Designing an Antibody Fv Against an Antibiotic Biosynthesis Monooxygenase

The target is an antibiotic biosynthesis monooxygenase from Bacteroidota: MMIRIAEIEVDSAYLDDYIAILKEEAAASVLSEPGVICIYPMFQRETPSAVRLLEIYASQAAYESHLQSPHFLHYKSATRHMVKSLNLIDMEAIDPLSMSQVFAKVHAPQVE

The starting Fv: VH: DVQLQESGPSLVKPSQTLSLTCSVTGDSTTNDGLSWIRKFPGNRLEYMGYVDEDGATGYNPSLKSRISITRDTSKNQYYLDLNSVTTEDTATYYCANWNFDYWGQGTLVTVSA VL: DIVLTQSPATLSVTPGNSVSLSCRASQSIKNYVHWYQQKSHESPRLLIKYASRLNSGIPSRFRGRGRGTRFRLSINSVETEDFGMYFCQQSKPVPLTFGGGTKLEIK

Computed backbone of the complex, before any changes:
Amino acid sequence: MMIRIAEIEVDSAYLDDYIAILKEEAAASVLSEPGVICIYPMFQRETPSAVRLLEIYASQAAYESHLQSPHFLHYKSATRHMVKSLNLIDMEAIDPLSMSQVFAKVHAPQVE
Amino acid sequence: DVQLQESGPSLVKPSQTLSLTCSVTGDSTTNDGLSWIRKFPGNRLEYMGYVDEDGATGYNPSLKSRISITRDTSKNQYYLDLNSVTTEDTATYYCANWNFDYWGQGTLVTVSA
Amino acid sequence: DIVLTQSPATLSVTPGNSVSLSCRASQSIKNYVHWYQQKSHESPRLLIKYASRLNSGIPSRFRGRGRGTRFRLSINSVETEDFGMYFCQQSKPVPLTFGGGTKLEIK
């Protein structure tokens, strides 16, 4: 698995437009690409223009395929002038077994 | 501030590979990517493609498999390779940062036998 | 690919007068249009983002408007440093494309 945090500083004048485009890209990625395990967009509560993404890809190949997807390319093109800076930080899971159980809770309906 | 400068040969023969370097200097605290753009005689601009912070690329389909954009993070340099050039590739070549706030001065490359 | 058609090709103006430049897209690109100035022997300079937003450091005499397929760049009270080429560029679908340019020259 490939794990990273994206740190994005957004021009506050475009924040609403940026978030709308990001939601669309993240949803399309998770829905249509099995190798995109997680794109979880967040923003800092007191500074909403400070956007953070938790990104999890099944493999390097899945990541490379994602970068060529129409929805990702659209996101990069449409938001080009909204982003003041981007920093990508590669991460390692401390406890991968626990993390998979956490995400299972999000999708597991109550069956009884 | 960020400064970008293109460098490379000013003359390339047809069928050869055009190779250019973009050097980035100054207060470059963001690694958000770099694009190549060219301006043909007659003032037509063409977006060629980019490489982002991770080395991911996006290329103009008009350049298909002829183009390669790469980076060397240790030198803060970016590279453009354009294969199998013809006289139609004669242009001024620019590099620009991700949001196009900063551009290099441009370098004229002539493709001639 | 989206074709951006700029008109007029050349616009002659006396300094102090106002001008308006046109950019037309072959299909709707919402407000994903940006405007650049390029003077002789210089690099392109980003003036307007997303049809109407002034880029940092750009004088307020520049104004953009439009949405969909029709866009305009206005320069109120043209100054001598404003002469040069003006390009529109779209960022809605890939690949990014530029208009053919309008040359603004002294009358």

Residues are numbered sequentially along each chain. Those marked heavy or light belong to the antibody, and all others to the target.

The site centres on a helical stretch from F72 to M82, which includes the basic K76 and R80. The light chain covers Y14, A78 and H81, and light K49 forms a salt bridge with D11. Heavy CDR3 meets K76, R80 and H81, while heavy CDR2 reaches Y63 and the strand residues R4 and L88. However plausible, all structures and outcomes here are computed predictions, not measurements.

1. Light Y32->R and light S91->T give weaker predicted binding than the start, which remains the current lead. The light Y32 ring rests on A78, and the backbone of light S91 hydrogen-bonds to S77. The mutant cannot be placed reliably on the target, so explanations are tentative: arginine may be a poor cover for alanine's methyl group, or branched threonine may crowd its loop.

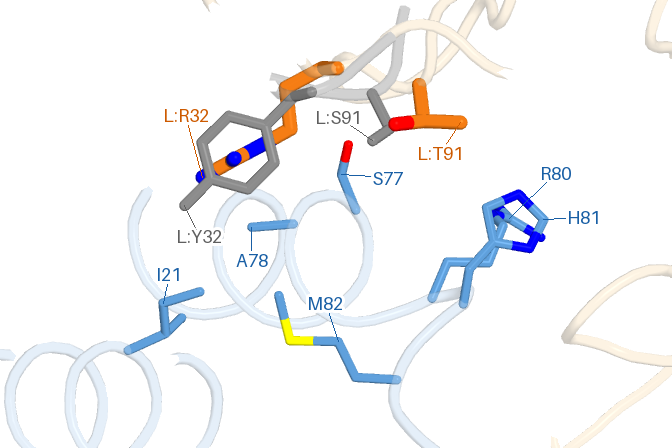
Light S91->T and Y32->R near target S77 and A78, with old side chains gray, new ones orange and target residues blue. The close-ups each come from a single predicted structure, whose polar contacts are dashed; a bond that most other predictions lack is treated as absent in the text.

2. Heavy S35->V with light Y32->S brings a large predicted loss and is dropped. Valine lacks the hydroxyl that bonds heavy S35 to R80, and serine offers A78 much less surface than tyrosine. Either could matter, but there is no dependable model of the new contacts.

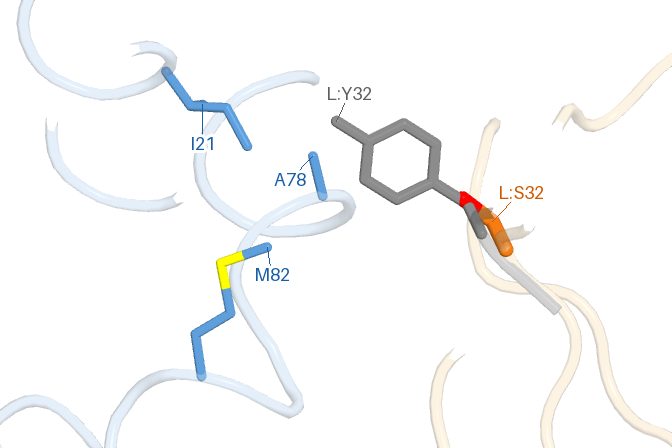
Light Y32->S with target I21, A78 and M82.

3. Heavy D52->E plus heavy N99->W scores below the current lead and is discarded. Heavy D52 only grazes K76, while heavy N99 bonds to H81 through its backbone. The mutant's placement is uncertain, though a bulky indole might displace that backbone.

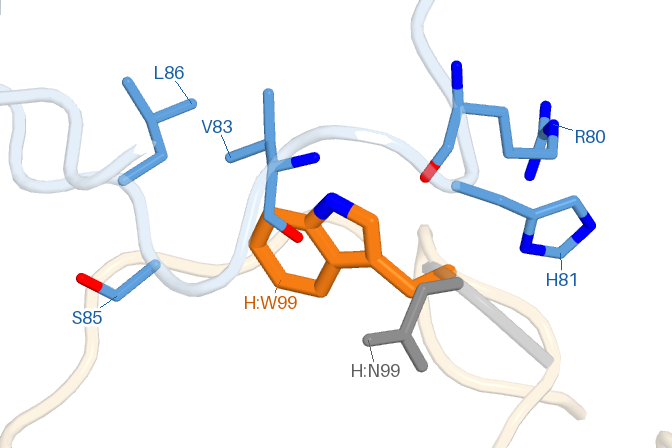
Heavy N99->W with target R80, H81 and V83.

4. Heavy D54->L, light Y50->F and light S91->D are together predicted to be harmless, with no gain, so the lead stands. Heavy L54 keeps contact with R4, Y63 and L88 but gives up the R4 salt bridge and Y63 hydrogen bond. Light F50 still lies against Y14, H81 and M82, without tyrosine's bonds to the target backbone. Light D91 gains a salt bridge to R80, which loses its bonds to heavy S35 and heavy Y47. Preserved packing and the new charge pair may offset the losses.

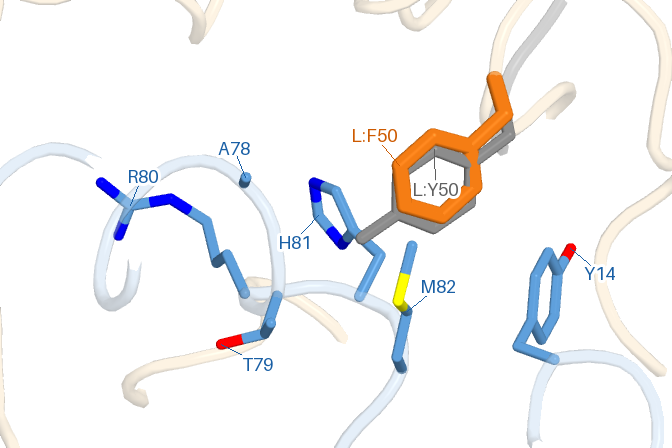
Light Y50->F with target Y14, H81 and M82.

5. Heavy D32->E, light S91->A and light V94->L produce a predicted loss and are set aside. In the lead, heavy D32 skims K84 to L86, and light V94 skims L73 and S77. Alanine could in principle keep the backbone bond from light S91 to S77. With no trustworthy mutant structure, these contacts do not explain the result.

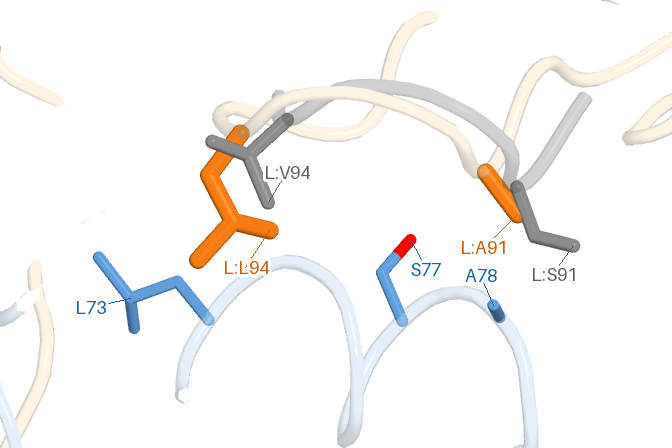
Light S91->A and V94->L with target L73, S77 and A78.

6. With heavy N99->D, heavy F100->L and light K92->Y, predicted binding is weaker, and the lead is unchanged. Heavy F100 lies against R80 and H81, beside the heavy N99 backbone bond, while light K92 hardly reaches H74 and S77. No clear binding mode emerges, but leucine may match the flat groups of arginine and histidine less well than a ring does.

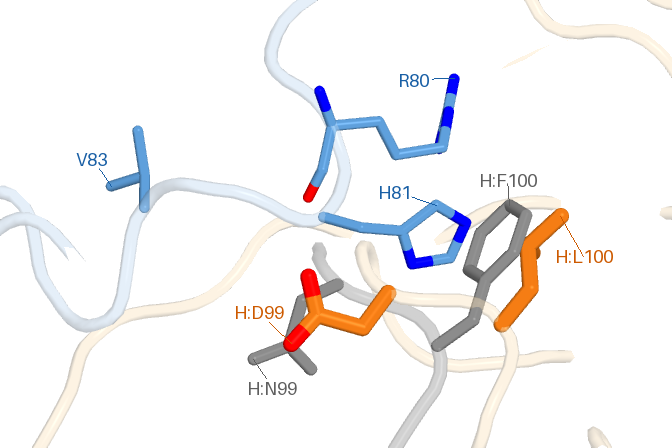
Heavy N99->D and F100->L with target R80, H81 and V83.

7. Heavy E53->Q and light K92->N yield a predicted gain and become part of the current lead. Heavy Q53, like the glutamate, touches L88 and bonds to its backbone. Light N92 now hydrogen-bonds to H74 and S77, suggesting that a short amide fits where lysine makes little contact. Both mutations also remove a charge, so neither can take sole credit.

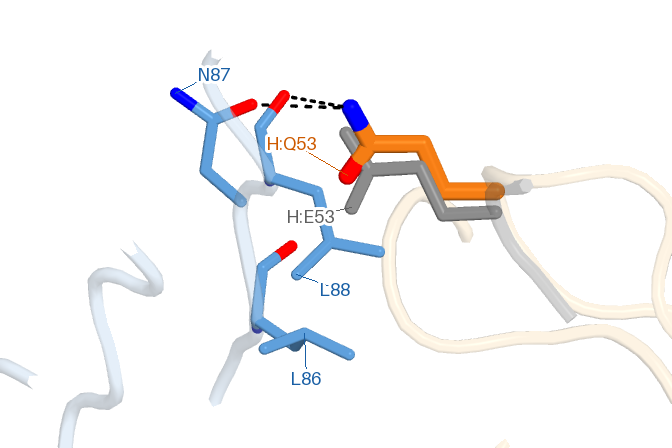
Heavy E53->Q with target L86, N87 and L88.

8. Heavy Y50->E, heavy N99->L, light Y32->S and light Y50->R score far below the current lead and are rejected. Heavy Y50 only brushes L73, but heavy N99 bonds to H81 and V83, and the two light tyrosines cover Y14, A78, H81 and M82. Removing both rings plausibly strips away important packing, although the mutant complex is too uncertain to confirm this.

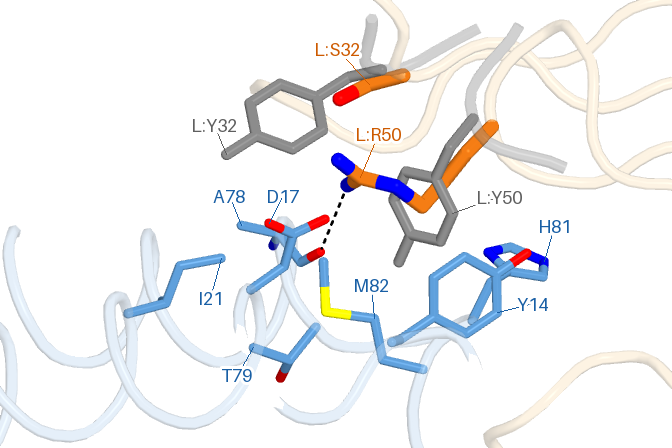
Light Y50->R and Y32->S with target Y14, A78, H81 and M82.

9. Light R53->K and light V94->P leave predicted binding about the same and are not kept. Lysine rests on Y14 as arginine does, consistent with either long side chain serving there. Proline sits more closely against S77 than valine, without evident benefit.

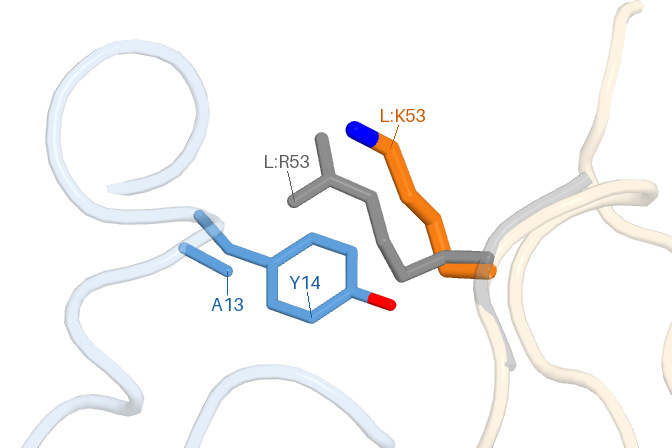
Light R53->K with target A13 and Y14.

10. The combination of heavy T30->K, heavy G33->Y and light P93->D is predicted to be harmful, so the lead stays. None of the original residues holds a steady contact. Heavy Y33 now lies against K76 and L86, while heavy K30 skims S85 to N87 and light D93 skims S77. Light N92 loses its side-chain bonds to H74 and S77, though backbone bonds form nearby. Replacing the rigid proline may rearrange light CDR3 at a net cost.

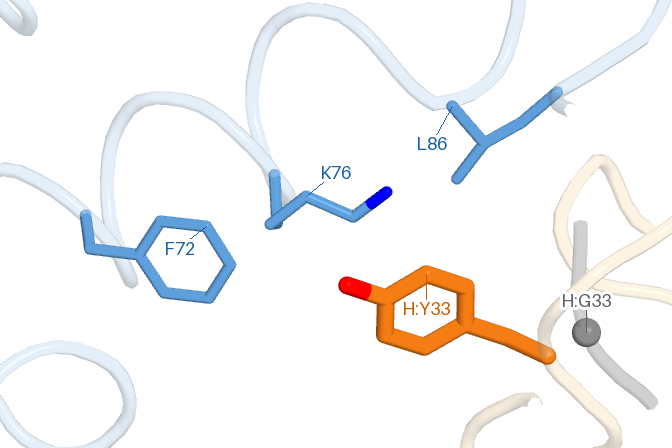
Heavy G33->Y with target F72, K76 and L86.

11. Heavy Q53->Y, light Y50->L and light L96->Y make predicted binding much weaker and are abandoned. The original residues engage L88, the patch around H81, and R80, respectively. No reliable complex results. Leucine may cover the H81 patch poorly, or either new tyrosine may be too large.

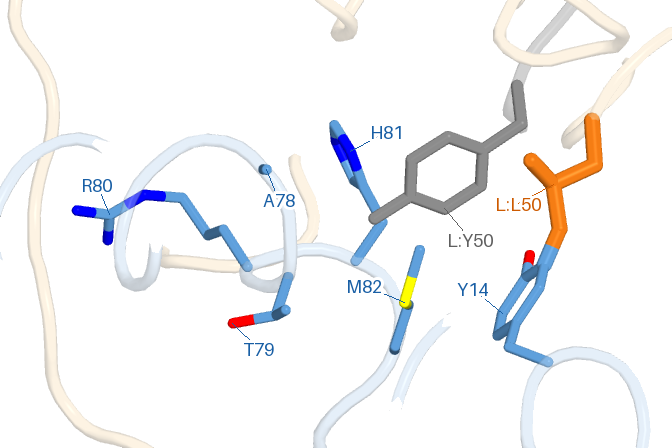
Light Y50->L with target Y14, H81 and M82.

12. Heavy G33->Y paired with heavy G58->Y scores below the current lead, which is retained. Where the glycines make no lasting contact, heavy Y33 meets K76 and L86, and heavy Y58 meets L73. However, light N92 lets go of S77, and heavy D54 comes near the like-charged D90. These shifts may outweigh the added packing in this setting.

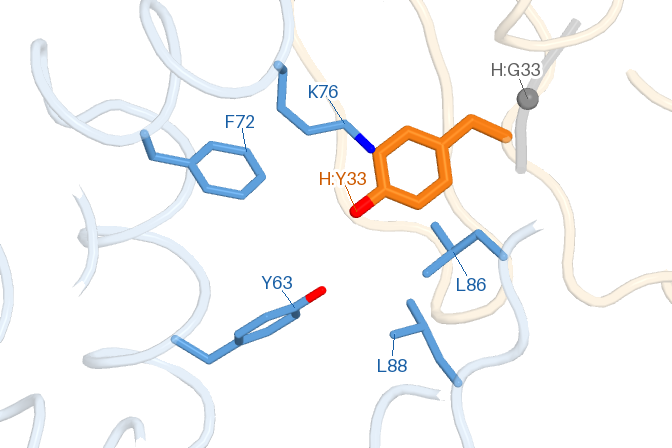
Heavy G33->Y with target Y63, K76 and L86.

13. After heavy T30->K, heavy G33->Y and heavy D52->N, predicted binding is stronger, and all three carry forward. Heavy K30 makes no stable contact, and heavy Y33 again meets K76 and L86. Heavy N52 gains a hydrogen bond to Y63 that aspartate lacks, while heavy T57 bonds to Q68 and heavy W98 to the K76 backbone. Round 10 shares the first two mutations, so the difference points to adding heavy N52, keeping light P93, or both.

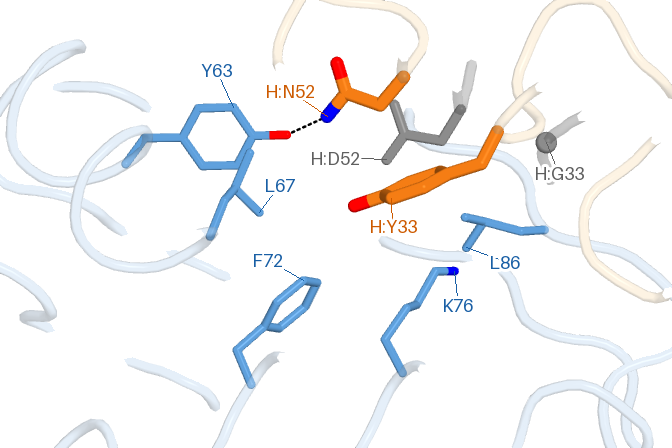
Heavy G33->Y and D52->N with target Y63, K76 and L86.

14. Heavy Y33->G, light R53->K and light N92->D cause a predicted loss and are not adopted. Light K53 keeps the Y14 contact, and light D92 keeps the bonds to H74 and S77 but leaves A78. Glycine gives up the packing against K76 and L86, and despite some new contacts nearby, heavy N52, D54 and T57 lose their bonds to Y63, R4 and Q68, respectively. The ring may help seat heavy CDR2, although this round does not isolate it.

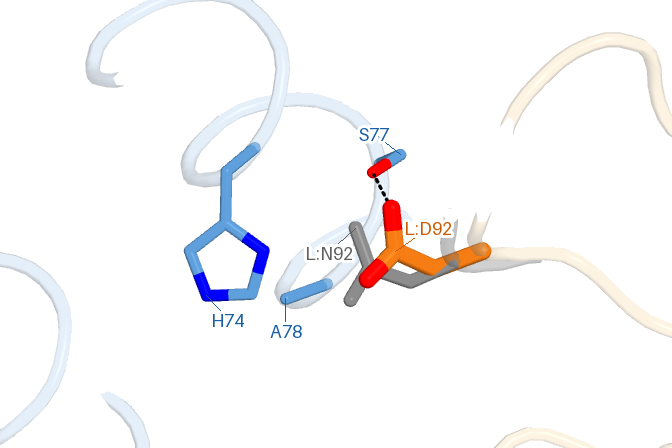
Light N92->D with target H74, S77 and A78.

15. The set of heavy D32->A, heavy G58->Y, heavy W98->D and light R53->K is predicted to be helpful and gives the new lead. Heavy D98 trades tryptophan's packing and its bond to the K76 backbone for a salt bridge with K76, keeping its own backbone bond to R80. Heavy A32 settles against the nonpolar L86, which aspartate only grazes, and heavy T29 gains a backbone bond there. Heavy Y58 covers L73, and light K53 stays on Y14. Better charge pairing and packing plausibly outweigh light N92's lost contacts with S77 and A78, but individual contributions are unknown.

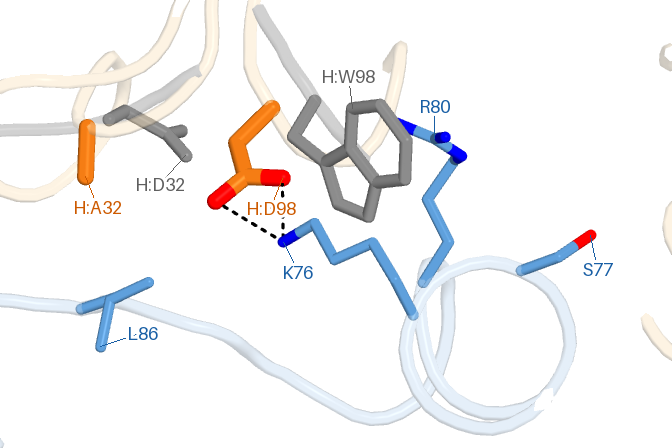
Heavy W98->D and D32->A with target K76, R80 and L86.

The best design combines rounds 7, 13 and 15, and its predicted binding is far stronger than the start's, with a confidently modelled interface: VH: DVQLQESGPSLVKPSQTLSLTCSVTGDSTKNAYLSWIRKFPGNRLEYMGYVNQDGATYYNPSLKSRISITRDTSKNQYYLDLNSVTTEDTATYYCANDNFDYWGQGTLVTVSA VL: DIVLTQSPATLSVTPGNSVSLSCRASQSIKNYVHWYQQKSHESPRLLIKYASKLNSGIPSRFRGRGRGTRFRLSINSVETEDFGMYFCQQSNPVPLTFGGGTKLEIK

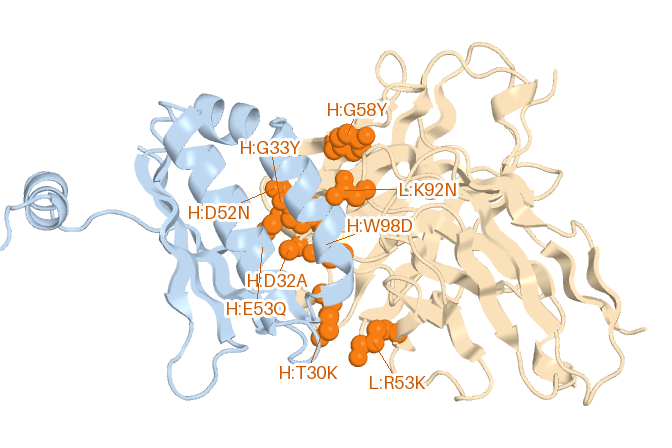
The final complex, with the target pale blue, the antibody pale orange and side chains that differ from the start as orange spheres.

The predictions favor aromatic cover over the central helical stretch: light Y32 on A78, a ring at light 50 against Y14, H81 and M82, and heavy F100 against R80 and H81. Around this, the best design pairs opposite charges, with heavy D98 at K76, heavy D54 at R4 and light K49 at D11. Neutral amides at heavy 52, heavy 53 and light 92 bond to Y63, the L88 backbone and H74, and a small nonpolar residue at heavy 32 suits L86. Tyrosines at heavy 33 and 58 add packing, but accompany gains only in some combinations.

The predictions argue against replacing the central rings with small, aliphatic or charged side chains, and for caution at heavy N99 and light P93. Because every round combines mutations, these preferences are better supported as sets than as single positions.